# Fitting an antibody Fv to a plasmid stabilization protein

The binder covered a surface with two distinct characters. On one side lay a helical face of alanine, valine and leucine side chains, flanked by aromatic residues. Beside it, strands and loops presented a cluster of arginines. This surface belonged to a plasmid stabilization protein from the Patescibacteria group, possibly a single domain of it.

Target sequence: MQIDPDVFKTLRKIPRYDAEALLAVVRLLPADPYFGDIQKMKGEENTWRRRVGAYRIFYKIKVAEKVLLVFRVERRTSKMY

Starting Fv: VH: QVQLQESGPGLVKPSETLSLTCTVSGFSVSDYELHWVRQAPGKGLEWLGVIQDDGDTKYNTPFTSRLTISVDTSKNQFSLKLSSVTAADTAVYYCARVDFTEFDHWGQGTLVTVSS VL: EIVLTQSPDFQSVTPKEKVTITCRASQSVGIFLHWYQQKPDQSPKLLIKHASKLQSGIPSRFSGSGSGTDFTLTINSLEAEDAATYYCQQGYDKPVTFGQGTKLEIK

Predicted structure:
Amino acid sequence: MQIDPDVFKTLRKIPRYDAEALLAVVRLLPADPYFGDIQKMKGEENTWRRRVGAYRIFYKIKVAEKVLLVFRVERRTSKMY
Amino acid sequence: QVQLQESGPGLVKPSETLSLTCTVSGFSVSDYELHWVRQAPGKGLEWLGVIQDDGDTKYNTPFTSRLTISVDTSKNQFSLKLSSVTAADTAVYYCARVDFTEFDHWGQGTLVTVSS
Amino acid sequence: EIVLTQSPDFQSVTPKEKVTITCRASQSVGIFLHWYQQKPDQSPKLLIKHASKLQSGIPSRFSGSGSGTDFTLTINSLEAEDAATYYCQQGYDKPVTFGQGTKLEIK
Repeated sequence: MQIDPDVFKTLRKIPRYDAEALLAVVRLLPADPYFGDIQKMKGEENTWRRRVGAYRIFYKIKVAEKVLLVFRVERRTSKMY
Repeated sequence: QVQLQESGPGLVKPSETLSLTCTVSGFSVSDYELHWVRQAPGKGLEWLGVIQDDGDTKYNTPFTSRLTISVDTSKNQFSLKLSSVTAADTAVYYCARVDFTEFDHWGQGTLVTVSS
Repeated sequence: EIVLTQSPDFQSVTPKEKVTITCRASQSVGIFLHWYQQKPDQSPKLLIKHASKLQSGIPSRFSGSGSGTDFTLTINSLEAEDAATYYCQQGYDKPVTFGQGTKLEIK
């Protein structure tokens, strides 16, 4: 599993408790990438969105390279951190 | 201060539609997942469904054909409609807010009795 | 659907004793397991979130532990006001599911 550095920048900007819980979901993705509240992203190659509360975790599965890349974390509300 | 309050008729006739409203204060309905949970007398908690912060809904499998959850952002309310009710739908109905994945605030509940 | 199984269903306990309630998930839920207390004619009240984090305003005699599939709620030195039904809930996946409940009574 690889995590884009921009994800850690986002995690530092949100409440510490939320960031820890989101990382717990991220750590589960390599063993269980297709389970849970997920949606495949249209127009993107093997790109997925996992919903967790008001947050969304975006990841790409590169099957040939055996890599799961987490590249974005977002909060879906107008609430700014 | 975060508050949720259920309102609606306490008595509904069989085959009719159960309709409840949850009025919220201290937060915007557009910022949180908003859920309905019920509890039949002497029984456990049963999840009914959610309206998510983006307006998408998910319903528990037994209710997919009968349940509608909707939101009115101008009134800061969300609602439940359950059609074709029977005595098995007699329960206390709770509206609740999810923070991350936990129900951090609940309404006080309202008893709905389905009886002729 | 993730099934949560609590144990025991019912327990009669003496005040001041330690009480342990377990919750087992049919598959891993990570740390997304939460505990609620419900007293008669009241709504559920969040006690423990994310397996072990005590909710603000909850007495420190309550604690939680576990991850994955096996979780425990502990009440150290039970008080009379702790007579209630306790539920676990998973928030890992939808549909959201609850354990069947554990009723605690005071001897």

All structures and binding outcomes here were computed, not measured. Residues are numbered sequentially along each chain, without an antibody numbering scheme.

At the start, the light chain lay across the helical face and target Phe35, while heavy-chain CDR-H2 made salt bridges to the arginines. Between them, heavy-chain Phe100 nestled among target Ala21, Leu22, Val52 and Tyr55. Each round was built on, and compared with, the best design so far, called the template.

## CDR-H1 and the patch around target Leu28

In round 1, heavy-chain p.Ser30Tyr appeared detrimental to predicted binding. The CDR-H1 serine had only grazed target Arg76 and Thr77. The tyrosine could not be placed with confidence, so the contacts offered no explanation. The starting design remained the template.

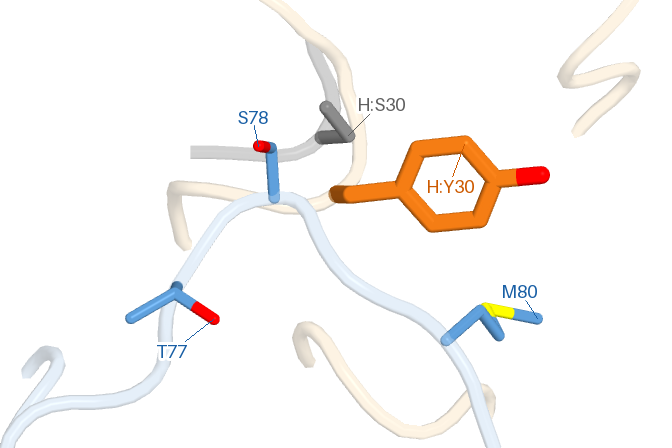
Heavy-chain p.Ser30Tyr, with the old side chain in gray, the new one in orange, and target Thr77, Ser78 and Met80 in blue. Only one of the repeated predictions is pictured each time, with dashes for its possible hydrogen bonds; some don't hold up in repeat predictions, and the text doesn't count them.

For light-chain p.Gly30Ala + p.Tyr92Leu, in round 2, the model expected binding to rise. In CDR-L1, alanine's methyl group rested on target Leu28, which glycine had scarcely reached. In CDR-L3, tyrosine had touched target Leu28, Phe35 and Arg50, with a backbone hydrogen bond to the last, whereas leucine kept only Phe35. Light-chain Ile31 also lost target Ala24. The added methyl may have outweighed these losses, but neither mutation was tested alone. Both entered the template.

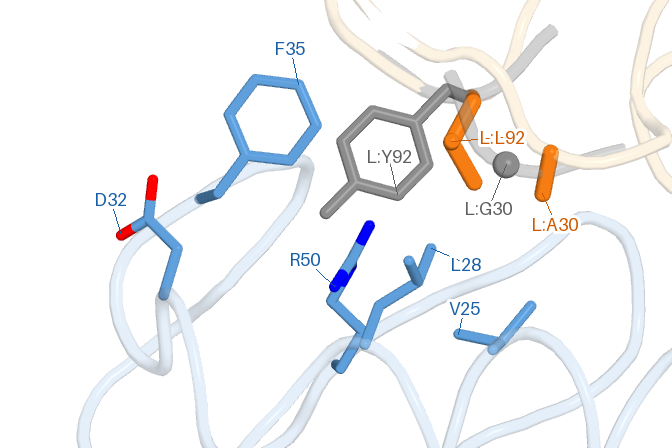
Light-chain p.Gly30Ala + p.Tyr92Leu, with target Val25, Leu28, Phe35 and Arg50.

## The heavy-chain loops and the CDR-L2 rim

Round 3, heavy-chain p.Asp53Trp + light-chain p.Lys53Val, was flagged as possibly neutral for predicted affinity. Tryptophan still leaned on target Arg76 but gave up the aspartate's salt bridges to Arg56 and Arg76, and valine lost the lysine's contact with target Tyr17. New contacts elsewhere, including heavy-chain Phe100 against target Val25, may have compensated. Neither mutation was kept.

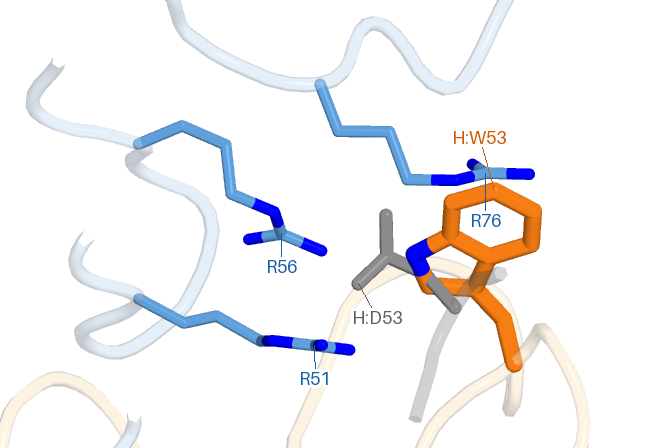
Heavy-chain p.Asp53Trp beside target Arg51, Arg56 and Arg76.

In round 4, heavy-chain p.Phe100Asn + light-chain p.Lys53Tyr probably left the modelled Fv binding just as tightly. Asparagine exchanged the ring's hydrophobic packing and a backbone hydrogen bond with target Gly53 for a hydrogen bond to target Asp18. The new tyrosine stayed against target Tyr17 and added a hydrogen bond to Glu20. A gain at one site could have masked a loss at the other, and the template was unchanged.

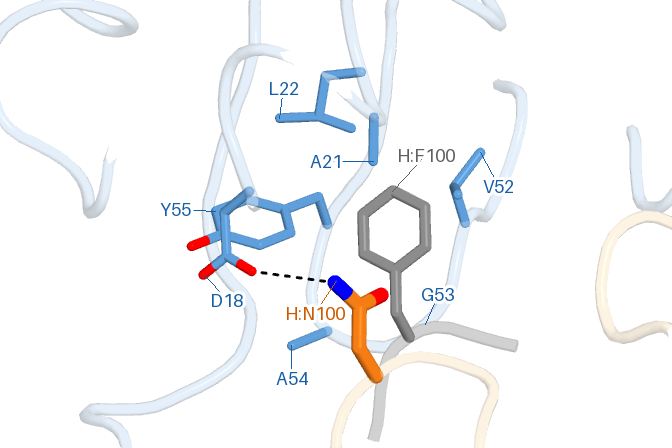
Heavy-chain p.Phe100Asn among target Asp18, Ala21, Leu22, Val52 and Tyr55.

With heavy-chain p.Glu33Ile, in round 5, the Fv was predicted to bind less readily. This CDR-H1 glutamate sat close to target Asp37, so removing its negative charge might have seemed helpful. The isoleucine had no reliable modelled position, however, and the loss went unexplained. Glutamate stayed.

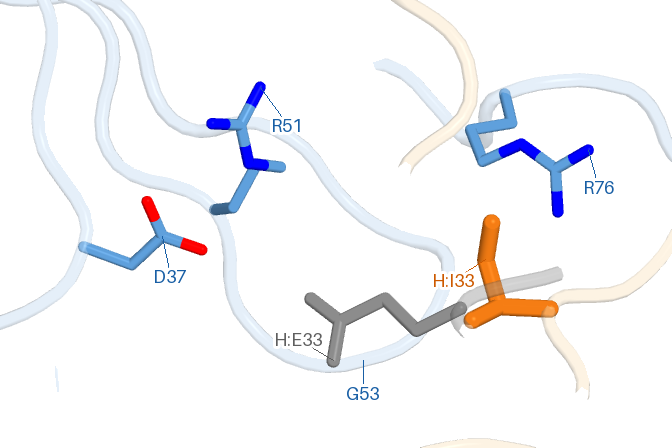
Heavy-chain p.Glu33Ile, with target Asp37, Arg51, Gly53 and Arg76.

## The light chain on the helical face

In round 6, light-chain p.Phe32Leu appeared strongly beneficial to predicted binding. The CDR-L1 phenylalanine had spanned target Ala21, Ala24 and Val25, while leucine touched only Val25. Across the interface, heavy-chain Glu33 left target Asp37 and settled on Gly53, and heavy-chain Asp31 gained a hydrogen bond to target Ser78, although heavy-chain Asp53 lost its bridge to target Arg76. The smaller side chain may have let the whole Fv seat better. This became the template.

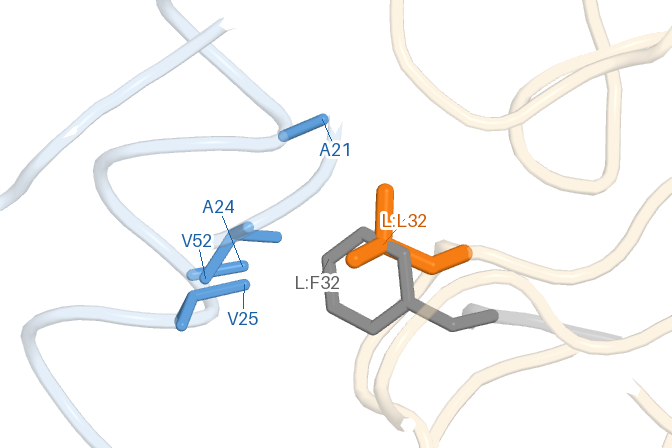
Light-chain p.Phe32Leu, with target Ala21, Ala24, Val25 and Val52.

For light-chain p.His50Trp, in round 7, binding was expected to fall. The CDR-L2 histidine had lain against target Tyr17, Asp18 and Ala21 and hydrogen-bonded to the Tyr17 backbone. Tryptophan retained the packing on Tyr17 and Ala21 but lost the rest, suggesting that a compact polar ring suited this end of the helix. Histidine was retained.

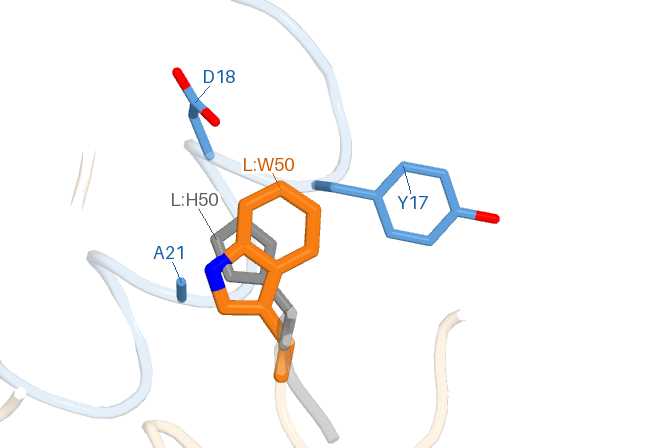
Light-chain p.His50Trp beside target Tyr17, Asp18 and Ala21.

Round 8 flagged light-chain p.Ile31Leu as a possible gain in computed affinity. Isoleucine had touched target Ala21, and leucine reached both Ala21 and Ala24. Moving the branch point one carbon outward presumably helped cover the shallow surface that alanines make. Nearby, light-chain Ala30 picked up target Val25, and light-chain His50 switched its hydrogen bond to target Asp18. The mutation was carried forward.

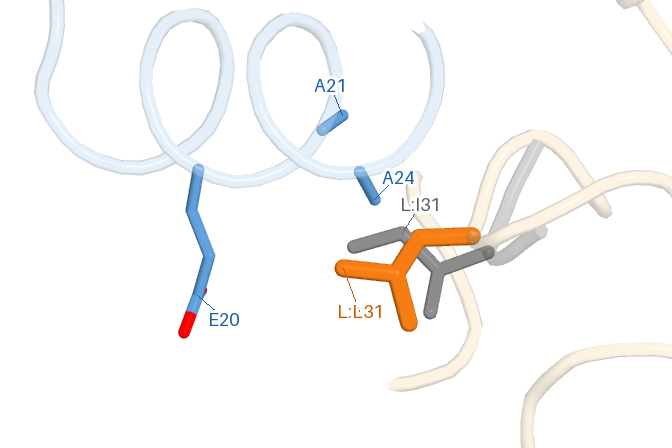
Light-chain p.Ile31Leu, with target Glu20, Ala21 and Ala24.

## CDR-H2 and CDR-H3 along the strands

In round 9, heavy-chain p.Gln52Arg + light-chain p.Lys53Arg probably left the modelled Fv binding far less tightly. Glutamine had hydrogen-bonded to target Arg51. Its replacement found a salt bridge to target Asp37 but brought a positive charge up against Arg51, and heavy-chain Phe100 lost its backbone hydrogen bond to target Ala54. The light-chain arginine rested on target Tyr17 as lysine had. Repulsion was a plausible cause, though not an isolated one, and both mutations were dropped.

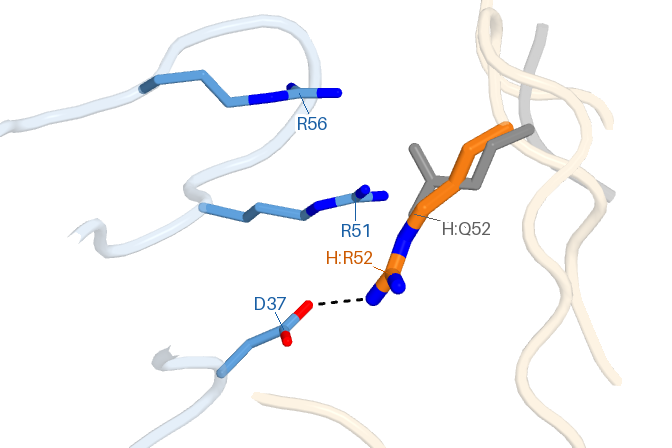
Heavy-chain p.Gln52Arg among target Asp37, Arg51 and Arg56.

Carrying heavy-chain p.Phe100Leu, the round 10 Fv was predicted to bind less readily. Leucine touched the same target residues as the ring, Asp18, Leu22, Val52 and Tyr55, but the backbone hydrogen bond to Ala54 disappeared. Heavy-chain Thr101 also came off target Val52. Phenylalanine, which stayed, may have held CDR-H3 in better register against the target.

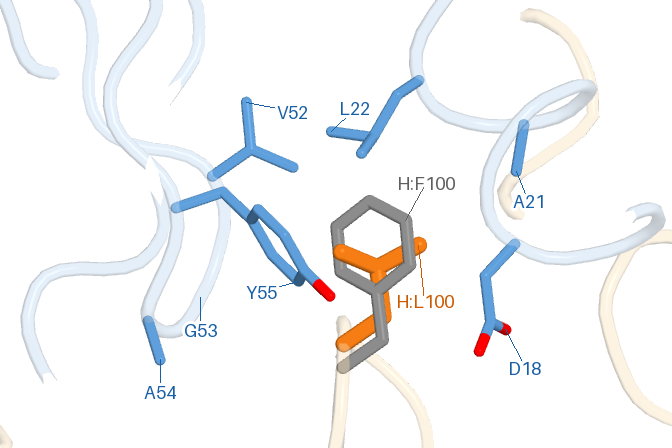
Heavy-chain p.Phe100Leu, with target Asp18, Leu22, Val52, Ala54 and Tyr55.

In round 11, heavy-chain p.Phe100Arg appeared severely detrimental to predicted binding. Arginine formed a salt bridge with target Asp18 but abandoned Leu22, Val52, Tyr55 and the Ala54 backbone. Heavy-chain Asp99 also lost its bridge to target Arg75. The new ion pair seemed poor compensation for all this, and the template stood.

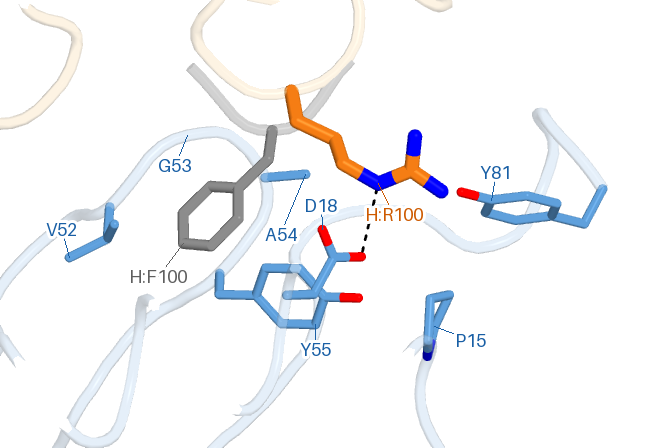
Heavy-chain p.Phe100Arg, with target Asp18, Val52, Ala54 and Tyr55.

For heavy-chain p.Thr101Phe + light-chain p.Leu31Asn, in round 12, the model expected binding to fall sharply. Phenylalanine kept the threonine's contact with target Val52 and added Val25, yet neighbouring CDR-H3 residues lost their bonds to target Arg75 and Ala54. Asparagine only brushed target Ala24, where leucine had covered it and Ala21. Either crowding or the uncovered helix could have been responsible, and neither mutation was adopted.

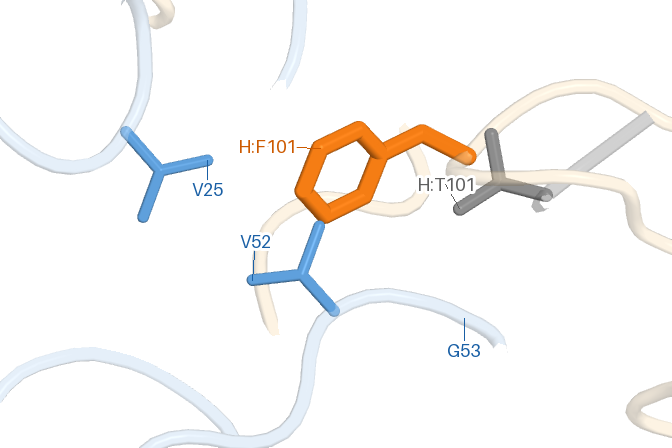
Heavy-chain p.Thr101Phe beside target Val25, Val52 and Gly53.

## The flanks at target Leu28 and Arg51

Round 13 marked light-chain p.Ser28Thr as possibly making no difference to predicted affinity. Threonine settled against target Leu28, which the CDR-L1 serine had only skimmed. Meanwhile, light-chain Gln27 lost target Phe35 and light-chain Ala30 lost target Val25, so the exchange may have been even. Serine remained.

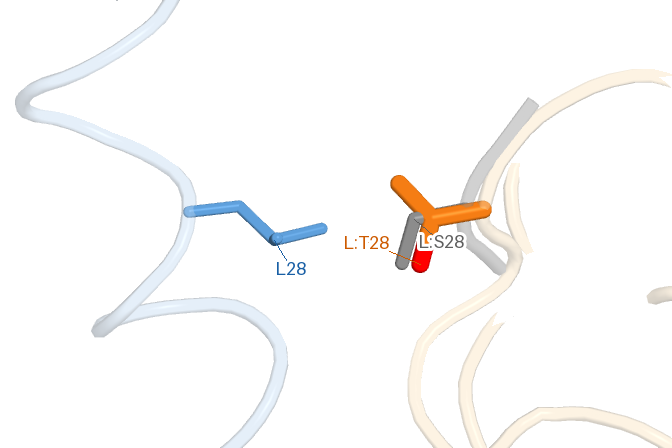
Light-chain p.Ser28Thr next to target Leu28.

In round 14, heavy-chain p.Gln52Glu probably left modelled binding about as tight as before. The hydrogen bond to target Arg51 became a salt bridge, but heavy-chain Lys58 now sat close to that same positive charge. Heavy-chain Asp54 and Asp56 already paired with the arginine in the template, so another carboxylate may have had little to add. Glutamine was kept.

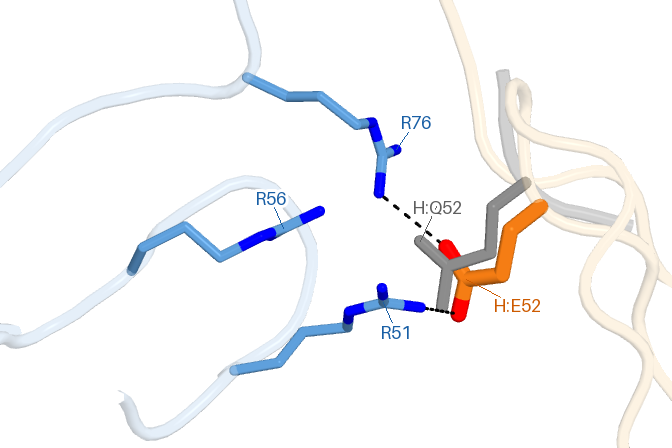
Heavy-chain p.Gln52Glu, with target Arg51, Arg56 and Arg76.

With heavy-chain p.Ser30Arg + light-chain p.Leu92Met, in round 15, the Fv was predicted to bind much as before. Serine had hardly reached target Thr77, and arginine found no lasting partner. Methionine preserved the leucine's contacts with target Val25 and Phe35 while losing Leu28, apparently a tolerable hydrophobic exchange. The template did not change.

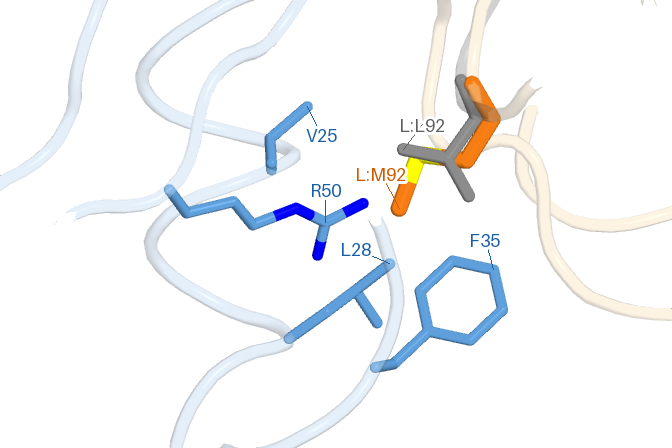
Light-chain p.Leu92Met among target Val25, Leu28, Phe35 and Arg50.

## CDR-H1 and the light-chain leucines

In round 16, heavy-chain p.Tyr32Phe + light-chain p.Leu31Val appeared highly detrimental to predicted binding. Neither aromatic residue made a persistent target contact, whereas valine kept target Ala21 and lost Ala24. Its shorter reach was a likely cause, although an indirect effect of removing the tyrosine hydroxyl could not be excluded. The pair was set aside.

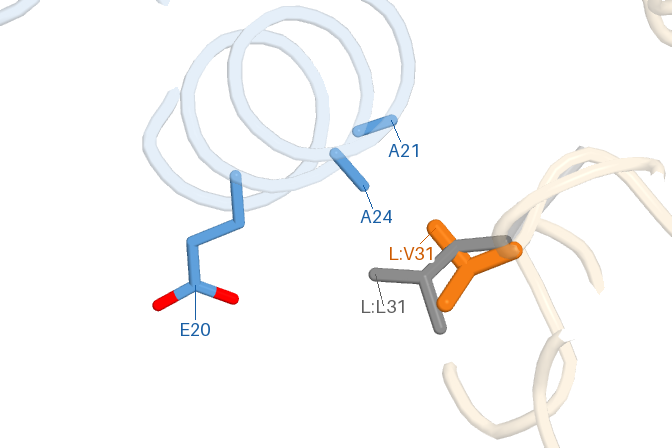
Light-chain p.Leu31Val, with target Glu20, Ala21 and Ala24.

For light-chain p.Leu31Ala, in round 17, the model expected a steep fall in binding. Alanine lost target Ala21 and scarcely met Ala24, and a new salt bridge from heavy-chain Asp99 to target Lys79 did not make up the difference. This single mutation supported the inference that leucine's reach across the helix mattered. Leucine stayed.

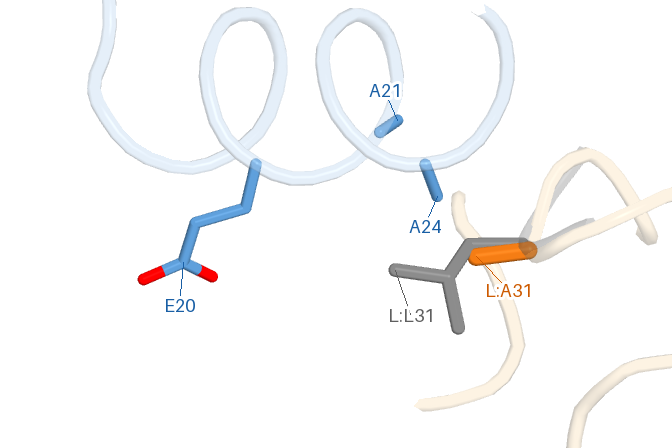
Light-chain p.Leu31Ala beside target Glu20, Ala21 and Ala24.

Round 18 flagged heavy-chain p.Asp31Asn + light-chain p.Leu92Lys as a possible large loss of computed affinity. Asparagine gave up the aspartate's contact with target Lys79 and only grazed Thr77. The new lysine kept target Leu28 and bridged to Asp32, but left Val25 and Phe35 and approached the positive Arg50. A charge seemed ill suited to that patch, though the heavy-chain mutation may have contributed. Neither was kept.

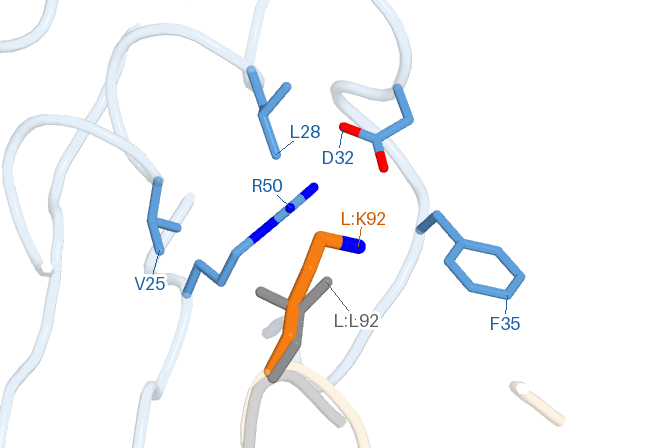
Light-chain p.Leu92Lys, with target Val25, Leu28, Asp32, Phe35 and Arg50.

## The whole interface

The best design was the template from round 8, carrying light-chain p.Gly30Ala + p.Ile31Leu + p.Phe32Leu + p.Tyr92Leu. It was predicted to bind far better than the start, and its interface was modelled with confidence.

Final Fv: VH: QVQLQESGPGLVKPSETLSLTCTVSGFSVSDYELHWVRQAPGKGLEWLGVIQDDGDTKYNTPFTSRLTISVDTSKNQFSLKLSSVTAADTAVYYCARVDFTEFDHWGQGTLVTVSS VL: EIVLTQSPDFQSVTPKEKVTITCRASQSVALLLHWYQQKPDQSPKLLIKHASKLQSGIPSRFSGSGSGTDFTLTINSLEAEDAATYYCQQGLDKPVTFGQGTKLEIK

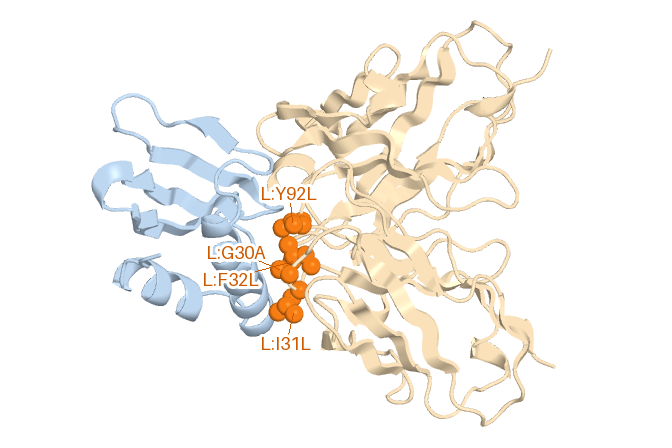
The final complex, with the target pale blue, the binder pale orange, and side chains that differ from the start as orange spheres.

Against the target's helical face and Phe35, the predictions favored aliphatic side chains of fitting size. The clearest cases were light-chain Leu31 across target Ala21 and Ala24, and light-chain Leu32 on target Val25. Light-chain Ala30 and Leu92 were supported only as a pair. Near target Tyr17 and Asp18, light-chain His50 was preferred to the bulkier tryptophan.

At the centre, they favored heavy-chain Phe100 against target Leu22, Val52 and Tyr55, with its backbone bonded to Ala54. Asparagine was tolerated there, but was tested only alongside a second mutation. The target's arginines were met by heavy-chain Asp53, Asp54, Asp56 and Asp99, with glutamine or glutamate serving about equally at heavy-chain position 52.

The predictions argued against shortening light-chain Leu31, putting leucine or arginine at heavy-chain position 100, and introducing heavy-chain Tyr30 or Ile33. Less directly, through paired mutations, they discouraged positive charge beside target Arg50 or Arg51. Throughout, they seemed to reward a well-fitted hydrophobic surface more than an extra salt bridge.